A methionine on a surface loop marks this site on the CheB-type methylesterase domain of protein-glutamate methylesterase/protein-glutamine glutaminase from Syntrophotalea carbinolica. The binder is a helical miniprotein of 63 residues. All structures and effects described here come from computation, not from experiment.

Target sequence: AESTDKVIAIGASTGGTEAIRKIIAQFPATMPGVVIVQHMPAGFTRLFAERLNQLCAMEVKEAATGDRIMPGRVLIGPGGFHMKVVRSGGFYQVRCEPGPPVKGHCPSVDVMMHSVAKHVGGNAIGVMLTGMGSDGAEGMRAMREAGARNLAQDEASCVVFGMPKVAYEMGGAHSLVSLDSMAPRIVDLLSER

Starting binder: MEAEEFMKVLKKNPKFYKRIIKDIQKALGISKKEAKEYFFWQLEQYSKDKELLKEIEEFAKKQ

Co-folded model of the target and the binder:
């Protein structure tokens, strides 16, 4: 039962705040749980989550250790902490702990996506959005190897075609998708067998 | 490389910089000053990764 539960994992950096807003605002309240790492400092992640919560059908909050990943909820990794997905008591939860930067970032997309690969596997959908650098490419590859279905934002719609480019070139993302098509594409993946 | 040096590179494409600031303002519902503080922080994180220094320079030349 819970092994068939879906989790959507999203990573982003430069240009990501608007990209995330555009995607999440299109999601109905019935969507599976979403976990997001946006490279962002402490304090700003709470404001970002609060703003999205006002604009979206889904509940959006800054993640805290013990928060359950569940349909209708989006968890934003808190600035200054790494967010990992764990399995606890038949449900997915997050843990948020301080730690050294990974590729210069805390939260790191790689830290989150490796945990998704380990604990969610084939029930995950990975999404890599606009951003400078390569954080998340290794984690998205690990997600794909574990059976996840992964998308990356295409060059034409990116502010910076860095993180999605590396994720695609390393074989982590299955396809490149425009920002405008991303939300419908994710919904389509959820209905596929 | 200092964040101020990154800013000099980005100032060669002021439309790109202004777009990023506006996007942050809109998405977080914050002031222009706060959006600049966030973006400056982001540049400081990039300066801690030597691989990114080359990528930033190449990106800036392309713009």
């Amino acid at each position: 039962a819970e092994s068939t539960d879906k989790v959507i994992a999203i990573g982003a950096s430069t240009g990501g705040t608007e990209a995330i807003r555009k995607i999440i605002a299109q999601f109905p309240a019935t969507m599976p749980g979403v976990v997001i790492v946006q490279h962002m400092p402490a304090g700003f992640t709470r404001l970002f989550a609060e703003r999205l919560n006002q604009l979206c059908a889904m509940e959006v909050k800054e993640a805290a250790t013990g928060d359950r990943i569940m349909p209708g909820r989006v968890l934003i990794g808190p600035g200054g902490f790494h967010m990992k997905v764990v399995r606890s008591g038949g449900f997915y939860q997050v843990r948020c702990e301080p730690g050294p930067p990974v590729k210069g970032h805390c939260p790191s997309v790689d830290v989150m996506m490796h945990s998704v690969a380990k604990h969610v596997g084939g029930n995950a959908i990975g999404v890599m959005l606009t951003g400078m650098g390569s954080d998340g490419a290794e984690g998205m590859r690990a997600m794909r190897e574990a059976g996840a279905r992964n998308l990356a934002q295409d060059e034409a719609s990116c502010v910076v075609f860095g993180m999605p480019k590396v994720a695609y070139e390393m074989g982590g993302a299955h396809s490149l998708v425009s920002l405008d098509s991303m939300a419908p594409r994710i919904v389509d993946l959820l209905s596929e067998r | 490389m200092e964040a101020e040096e990154f800013m000099k590179v980005l100032k060669k494409n002021p439309k790109f910089y202004k777009r990023i600031i506006k996007d942050i303002q809109k998405a977080l519902g914050i002031s222009k000053k706060e959006a600049k503080e966030y973006f400056f922080w982001q540049l400081e994180q990039y300066s801690k990764d030597k691989e990114l220094l080359k990528e930033i320079e190449e990106f800036a030349k392309k713009q």

That methionine is the target's M132, initially covered by binder residues Y46, L52, I56 and F59. Binder helix 2 runs past the target's V159, T14, T17, E18 and F48, while helix 3 meets its H39, M40, P41 and F44. Each mutant is compared with the parent sequence, meaning the best design so far.

## Mutant R19I/D23M/W41Y/Q42H

In binder helix 2, R19 grazes target V159 and D23 rests against target E18. In helix 3, W41 covers target H39, M40 and P41, and Q42 hydrogen-bonds to target S13 and T14. For R19I/D23M/W41Y/Q42H, predicted binding is far lower, and the parent sequence stays. No reliable pose emerges, so the loss cannot be traced to any one substitution.

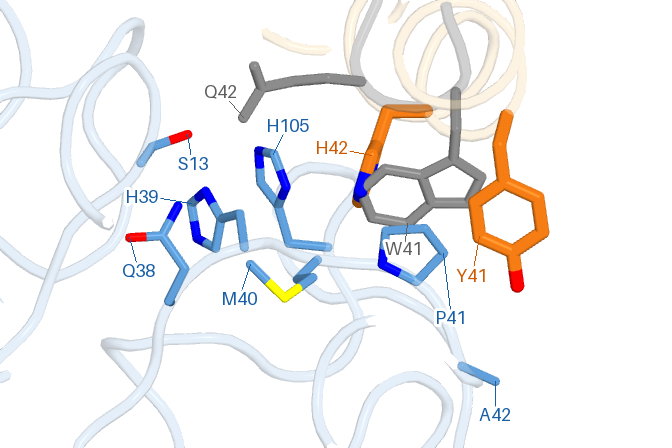
Q42H and W41Y near target S13, H39, M40 and P41, with old side chains gray, new ones orange and target residues blue. Here and below, any dashes link polar atoms that lie close in one sampled model; the discussion ignores those that don't recur across predictions.

## Mutant Y46N

Y46, in binder helix 3, hydrogen-bonds to target S13 and T14 and lies against H105 and M132. The expectation is that Y46N strengthens binding, and it enters the parent sequence. The asparagine hydrogen-bonds to target H105 and still touches M132. Binder Q42 loses its bond to target S13, but binder I20, Q42 and L43 gain packing. The smaller side chain may let its neighbors settle closer.

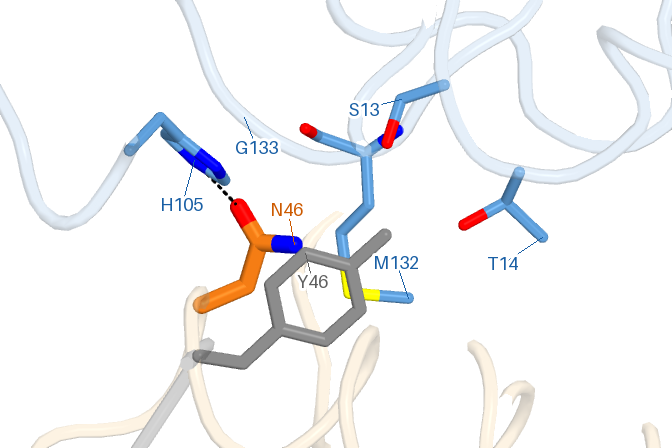
Y46N with target S13, T14, H105 and M132.

## Mutant E34I

E34, in binder helix 3, only brushes target F44. Introduced into the binder, E34I gives a predicted affinity that is compromised, so it is dropped. Isoleucine does pack against F44, and the contacts do not explain the loss. Its branched side chain may suit the helix less well than glutamate.

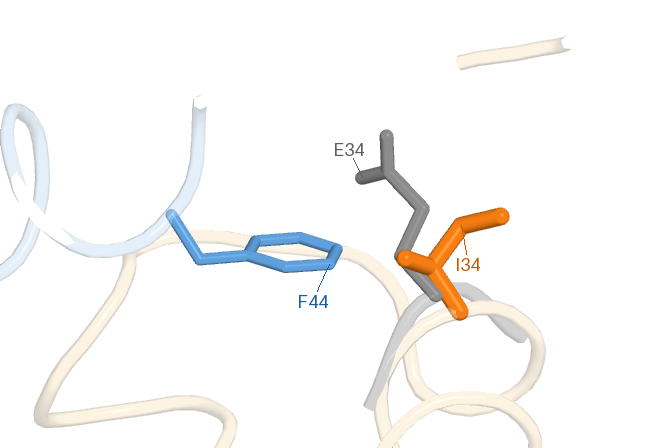
E34I beside target F44.

## Mutant D23H

Binder D23 packs against target E18, bringing like charges close together. For D23H, computed binding is lower, and the aspartate stays. Histidine still touches E18, and binder E55 gains a salt bridge to target K165, but binder N46 loses its hydrogen bond to target H105. That distant loss may outweigh any relief of repulsion.

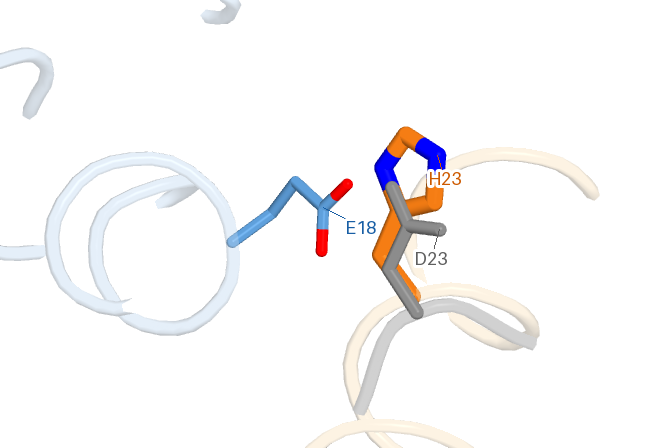
D23H beside target E18.

## Mutant A3F

A3, in binder helix 1, makes glancing contact with target M132. The prediction is that A3F leaves binding about unchanged, and it is not kept. The ring packs on M132, and binder L28 picks up target T17. More cover may add little for a methionine that already has binder partners.

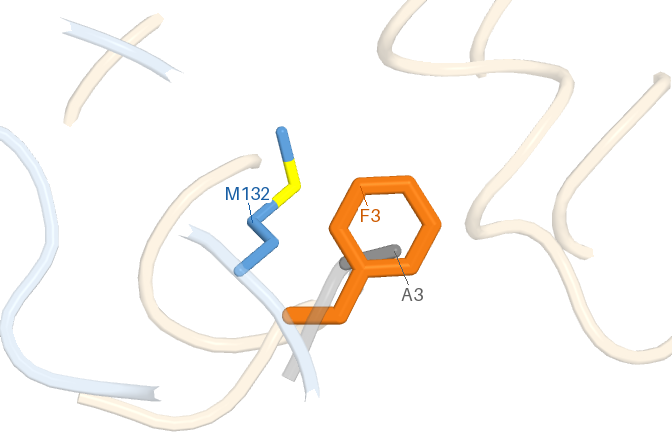
A3F beside target M132.

## Mutant D23N

D23N puts a neutral amide of similar size in place of the binder aspartate next to target E18. The modelled affinity is compromised, and the parent sequence stands. Asparagine leaves E18 and only skims target T17, while binder Q42 stops packing on target T14. Together with the histidine result, this suggests that aspartate helps seat the binder despite its charge.

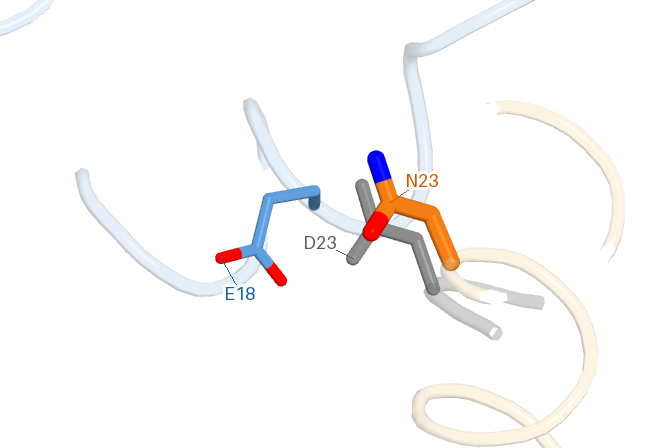
D23N near target E18.

## Mutant E2V

E2, in binder helix 1, lightly touches target M132. For E2V, expected binding is lower, so glutamate remains. Valine finds no lasting contact, although binder F59 gains target C158 and V159. The contacts offer no clear cause, but glutamate generally suits the start of a helix better than valine.

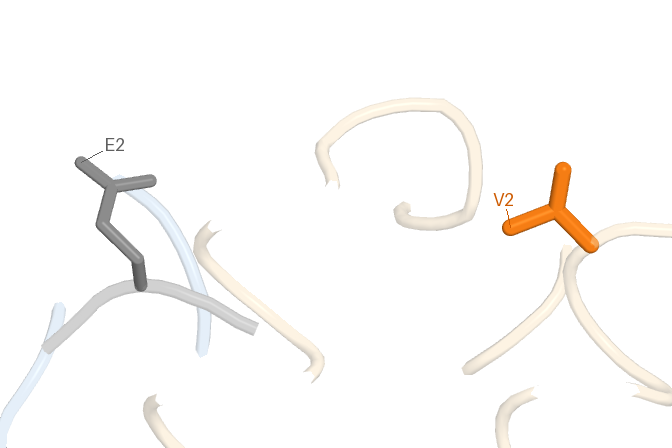
E2V, with the old binder laid onto the new pose and no target residue close enough to draw.

## Mutant M1Y/A3Y/W41Y/Q45E

Binder M1 shares a backbone hydrogen bond with target F161, and binder A3 grazes target M132. In binder helix 3, W41 spans target H39 to P41, and Q45 skims target K103 to H105. The prediction is that M1Y/A3Y/W41Y/Q45E weakens binding, and none of it is kept.

Binder Y3 packs on target M132, and E45 stays peripheral. However, Y1 lacks the backbone bond, Y41 misses target H39, and binder Q42 loses its hydrogen bond to target T14. Any of these losses could contribute.

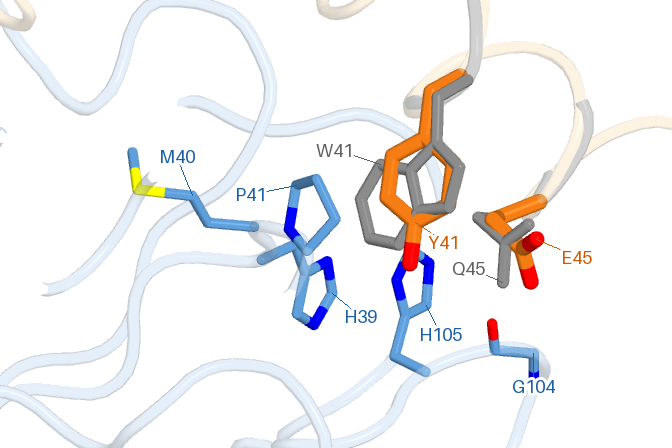
W41Y and Q45E with target H39, M40, P41, G104 and H105.

## Mutant L52A

L52, in binder helix 4, has no consistent target contact in the current parent sequence. L52A gives a predicted affinity that is improved, and it is carried forward. Alanine packs on target M132, binder Q42 regains its hydrogen bond to target S13, and binder Q45 and K48 reach target G104. Removing bulk probably allows a closer approach to these loops.

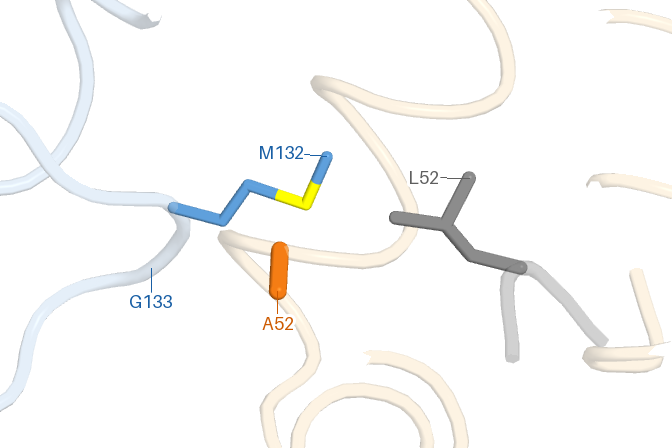
L52A near target M132 and G133, with the old binder laid onto the new pose.

## Mutant R19K/W41F/Q45N/S47T

Binder R19 brushes target V159, W41 covers target H39 to P41, and Q45 lies on target G104 and H105. S47, in a binder loop, has no stable contact. For R19K/W41F/Q45N/S47T, computed binding is roughly steady, and the parent sequence is retained.

Binder K19 and T47 hold no contacts, F41 keeps only target P41, and N45 barely reaches the target. Binder Q42 and N46 lose hydrogen bonds. Gains elsewhere may compensate, as binder F6 meets target V159 and V160 and binder M1 bonds to the backbone of target F161.

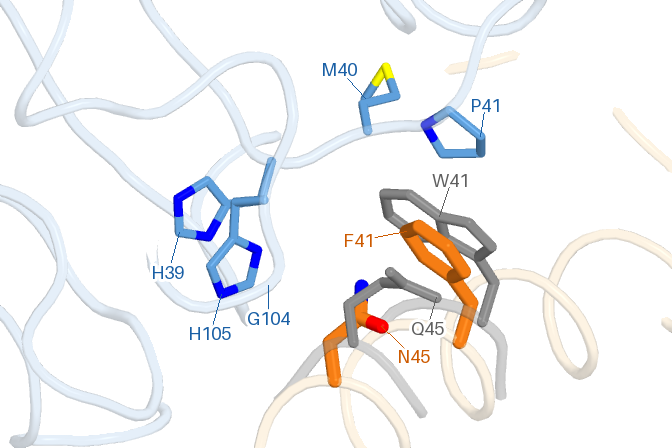
W41F and Q45N with target H39, M40, P41, G104 and H105.

## Mutant I56F

I56, in binder helix 4, packs against target M132. The expectation is that I56F weakens binding, so isoleucine stays. The ring still meets M132, and binder F59 gains target E155, V160 and F161. But binder Q45 and K48 leave target G104, and binder N46 loses its bond to target H105. The extra bulk may tilt the binder off that loop.

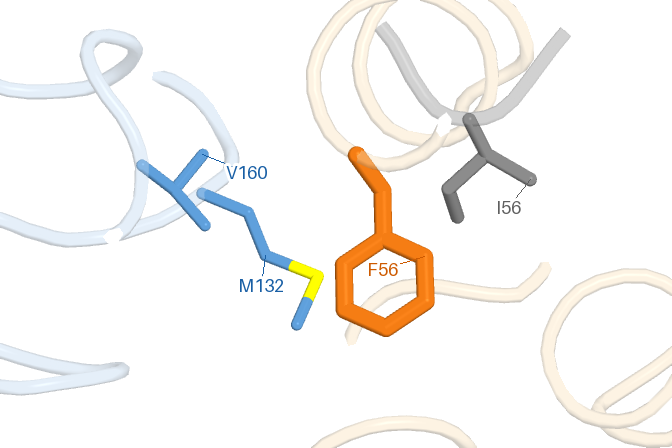
I56F near target M132 and V160, with the old binder laid onto the new pose.

## Mutant V9E/L28A/K48D/D49N

V9, in binder helix 1, has no regular contact, while L28 in helix 2 packs on target M40, F44 and F48. In a binder loop, K48 touches target G104, and D49 lies against target K103 and G133 and hydrogen-bonds to S134. V9E/L28A/K48D/D49N gives a modelled affinity that is improved, and it becomes the parent sequence.

The pose shifts. Binder A28 keeps only target F48, and E9, D48 and N49 make no persistent contacts. Binder F6 gains target V159 and V160, and binder A27 trades target F48 for R21. The new seating may explain the gain, but no single substitution can be credited.

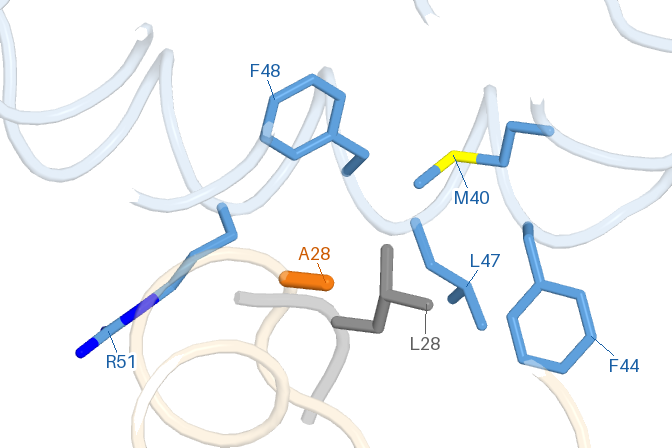
L28A with target M40, F44, L47 and F48.

## Mutant A27N

A27, in binder helix 2, sits against target T17 and R21. For A27N, predicted binding is far lower, and alanine is kept. Asparagine retains that packing and adds hydrogen bonds to target E18 and R21. Yet binder F6 loses target M132, V159 and V160, and binder K26 nears the like-charged R21. The larger side chain probably displaces the binder, costing more than the new bonds return.

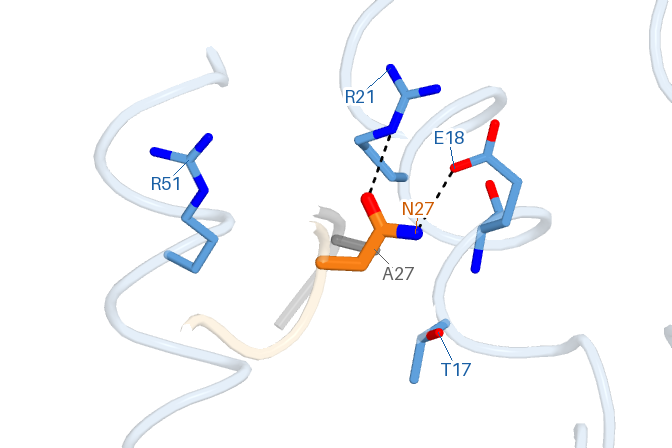
A27N with target T17, E18 and R21.

## Mutant F6V

F6, in binder helix 1, bridges target M132, V159 and V160. The prediction is that F6V weakens binding, and it is discarded. Valine touches only M132, though binder F16 picks up target V159. It seems too short to span this hydrophobic patch.

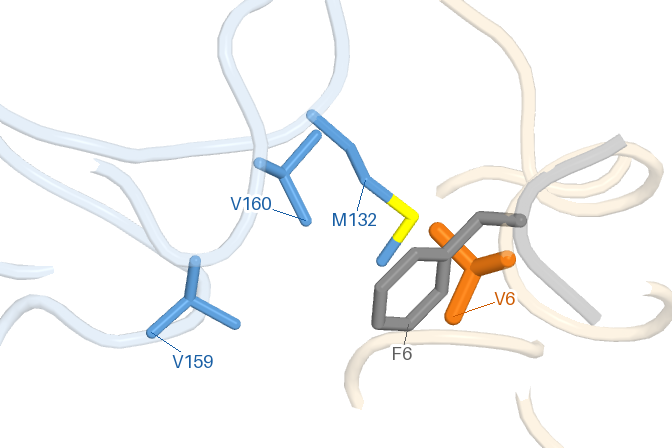
F6V with target M132, V159 and V160.

## Mutant A3Y/F6L/Y38W/Q42Y

Binder A3 grazes target M132, and F6 covers the patch around it. In binder helix 3, Y38 hydrogen-bonds to target Q38 and the H39 backbone and packs on M40 and P41, while Q42 rests on target T14. A3Y/F6L/Y38W/Q42Y gives a computed affinity that is severely compromised, so the parent sequence stands.

The pose moves, leaving binder Y3 and L6 without lasting contacts. Binder W38 packs broadly but loses the hydrogen bonds, which Y42 takes over. Binder A27, A28 and I30 also lose packing. Crowding is a plausible cause, though the substitutions cannot be separated.

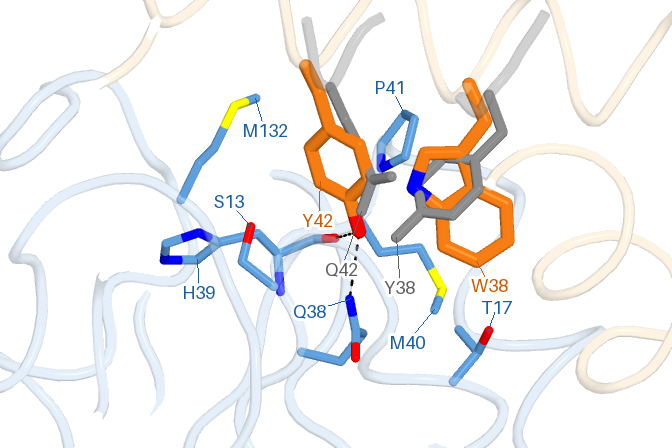
Y38W and Q42Y with target T17, Q38, H39, M40 and P41.

## What the target favors

The best design carries V9E/L28A/Y46N/K48D/D49N/L52A. Its modelled interface is confident, and it is predicted to bind far better than the starting binder.

Final binder: MEAEEFMKELKKNPKFYKRIIKDIQKAAGISKKEAKEYFFWQLEQNSDNKEALKEIEEFAKKQ

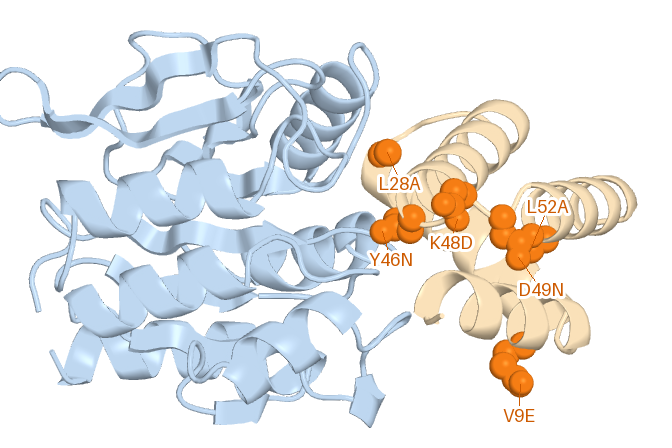
The whole final complex, with the target pale blue, the binder pale orange and side chains that differ from the start as orange spheres.

The predictions favor an aromatic ring at binder position 6, spanning target M132, V159 and V160, with binder I20 also on V159. They favor compact side chains nearby, namely asparagine at 46 and alanine at 52, and isoleucine over phenylalanine at 56. Alanine suits position 27 against target T17 and R21, while binder A28 and I30 meet target F48 and F44.

In binder helix 3, Y38 supplies hydrogen bonds and packing, W41 covers target H39 to P41, and Q42 meets target T14. None is tested alone, but both mutants that put a ring at 42 are predicted to fare far worse.

The predictions argue against replacing binder D23 merely to relieve charge repulsion, swapping E2 or E34 for branched hydrophobic residues, and enlarging 27 or 56. An added contact appears to help only when the rest of the binder stays well seated.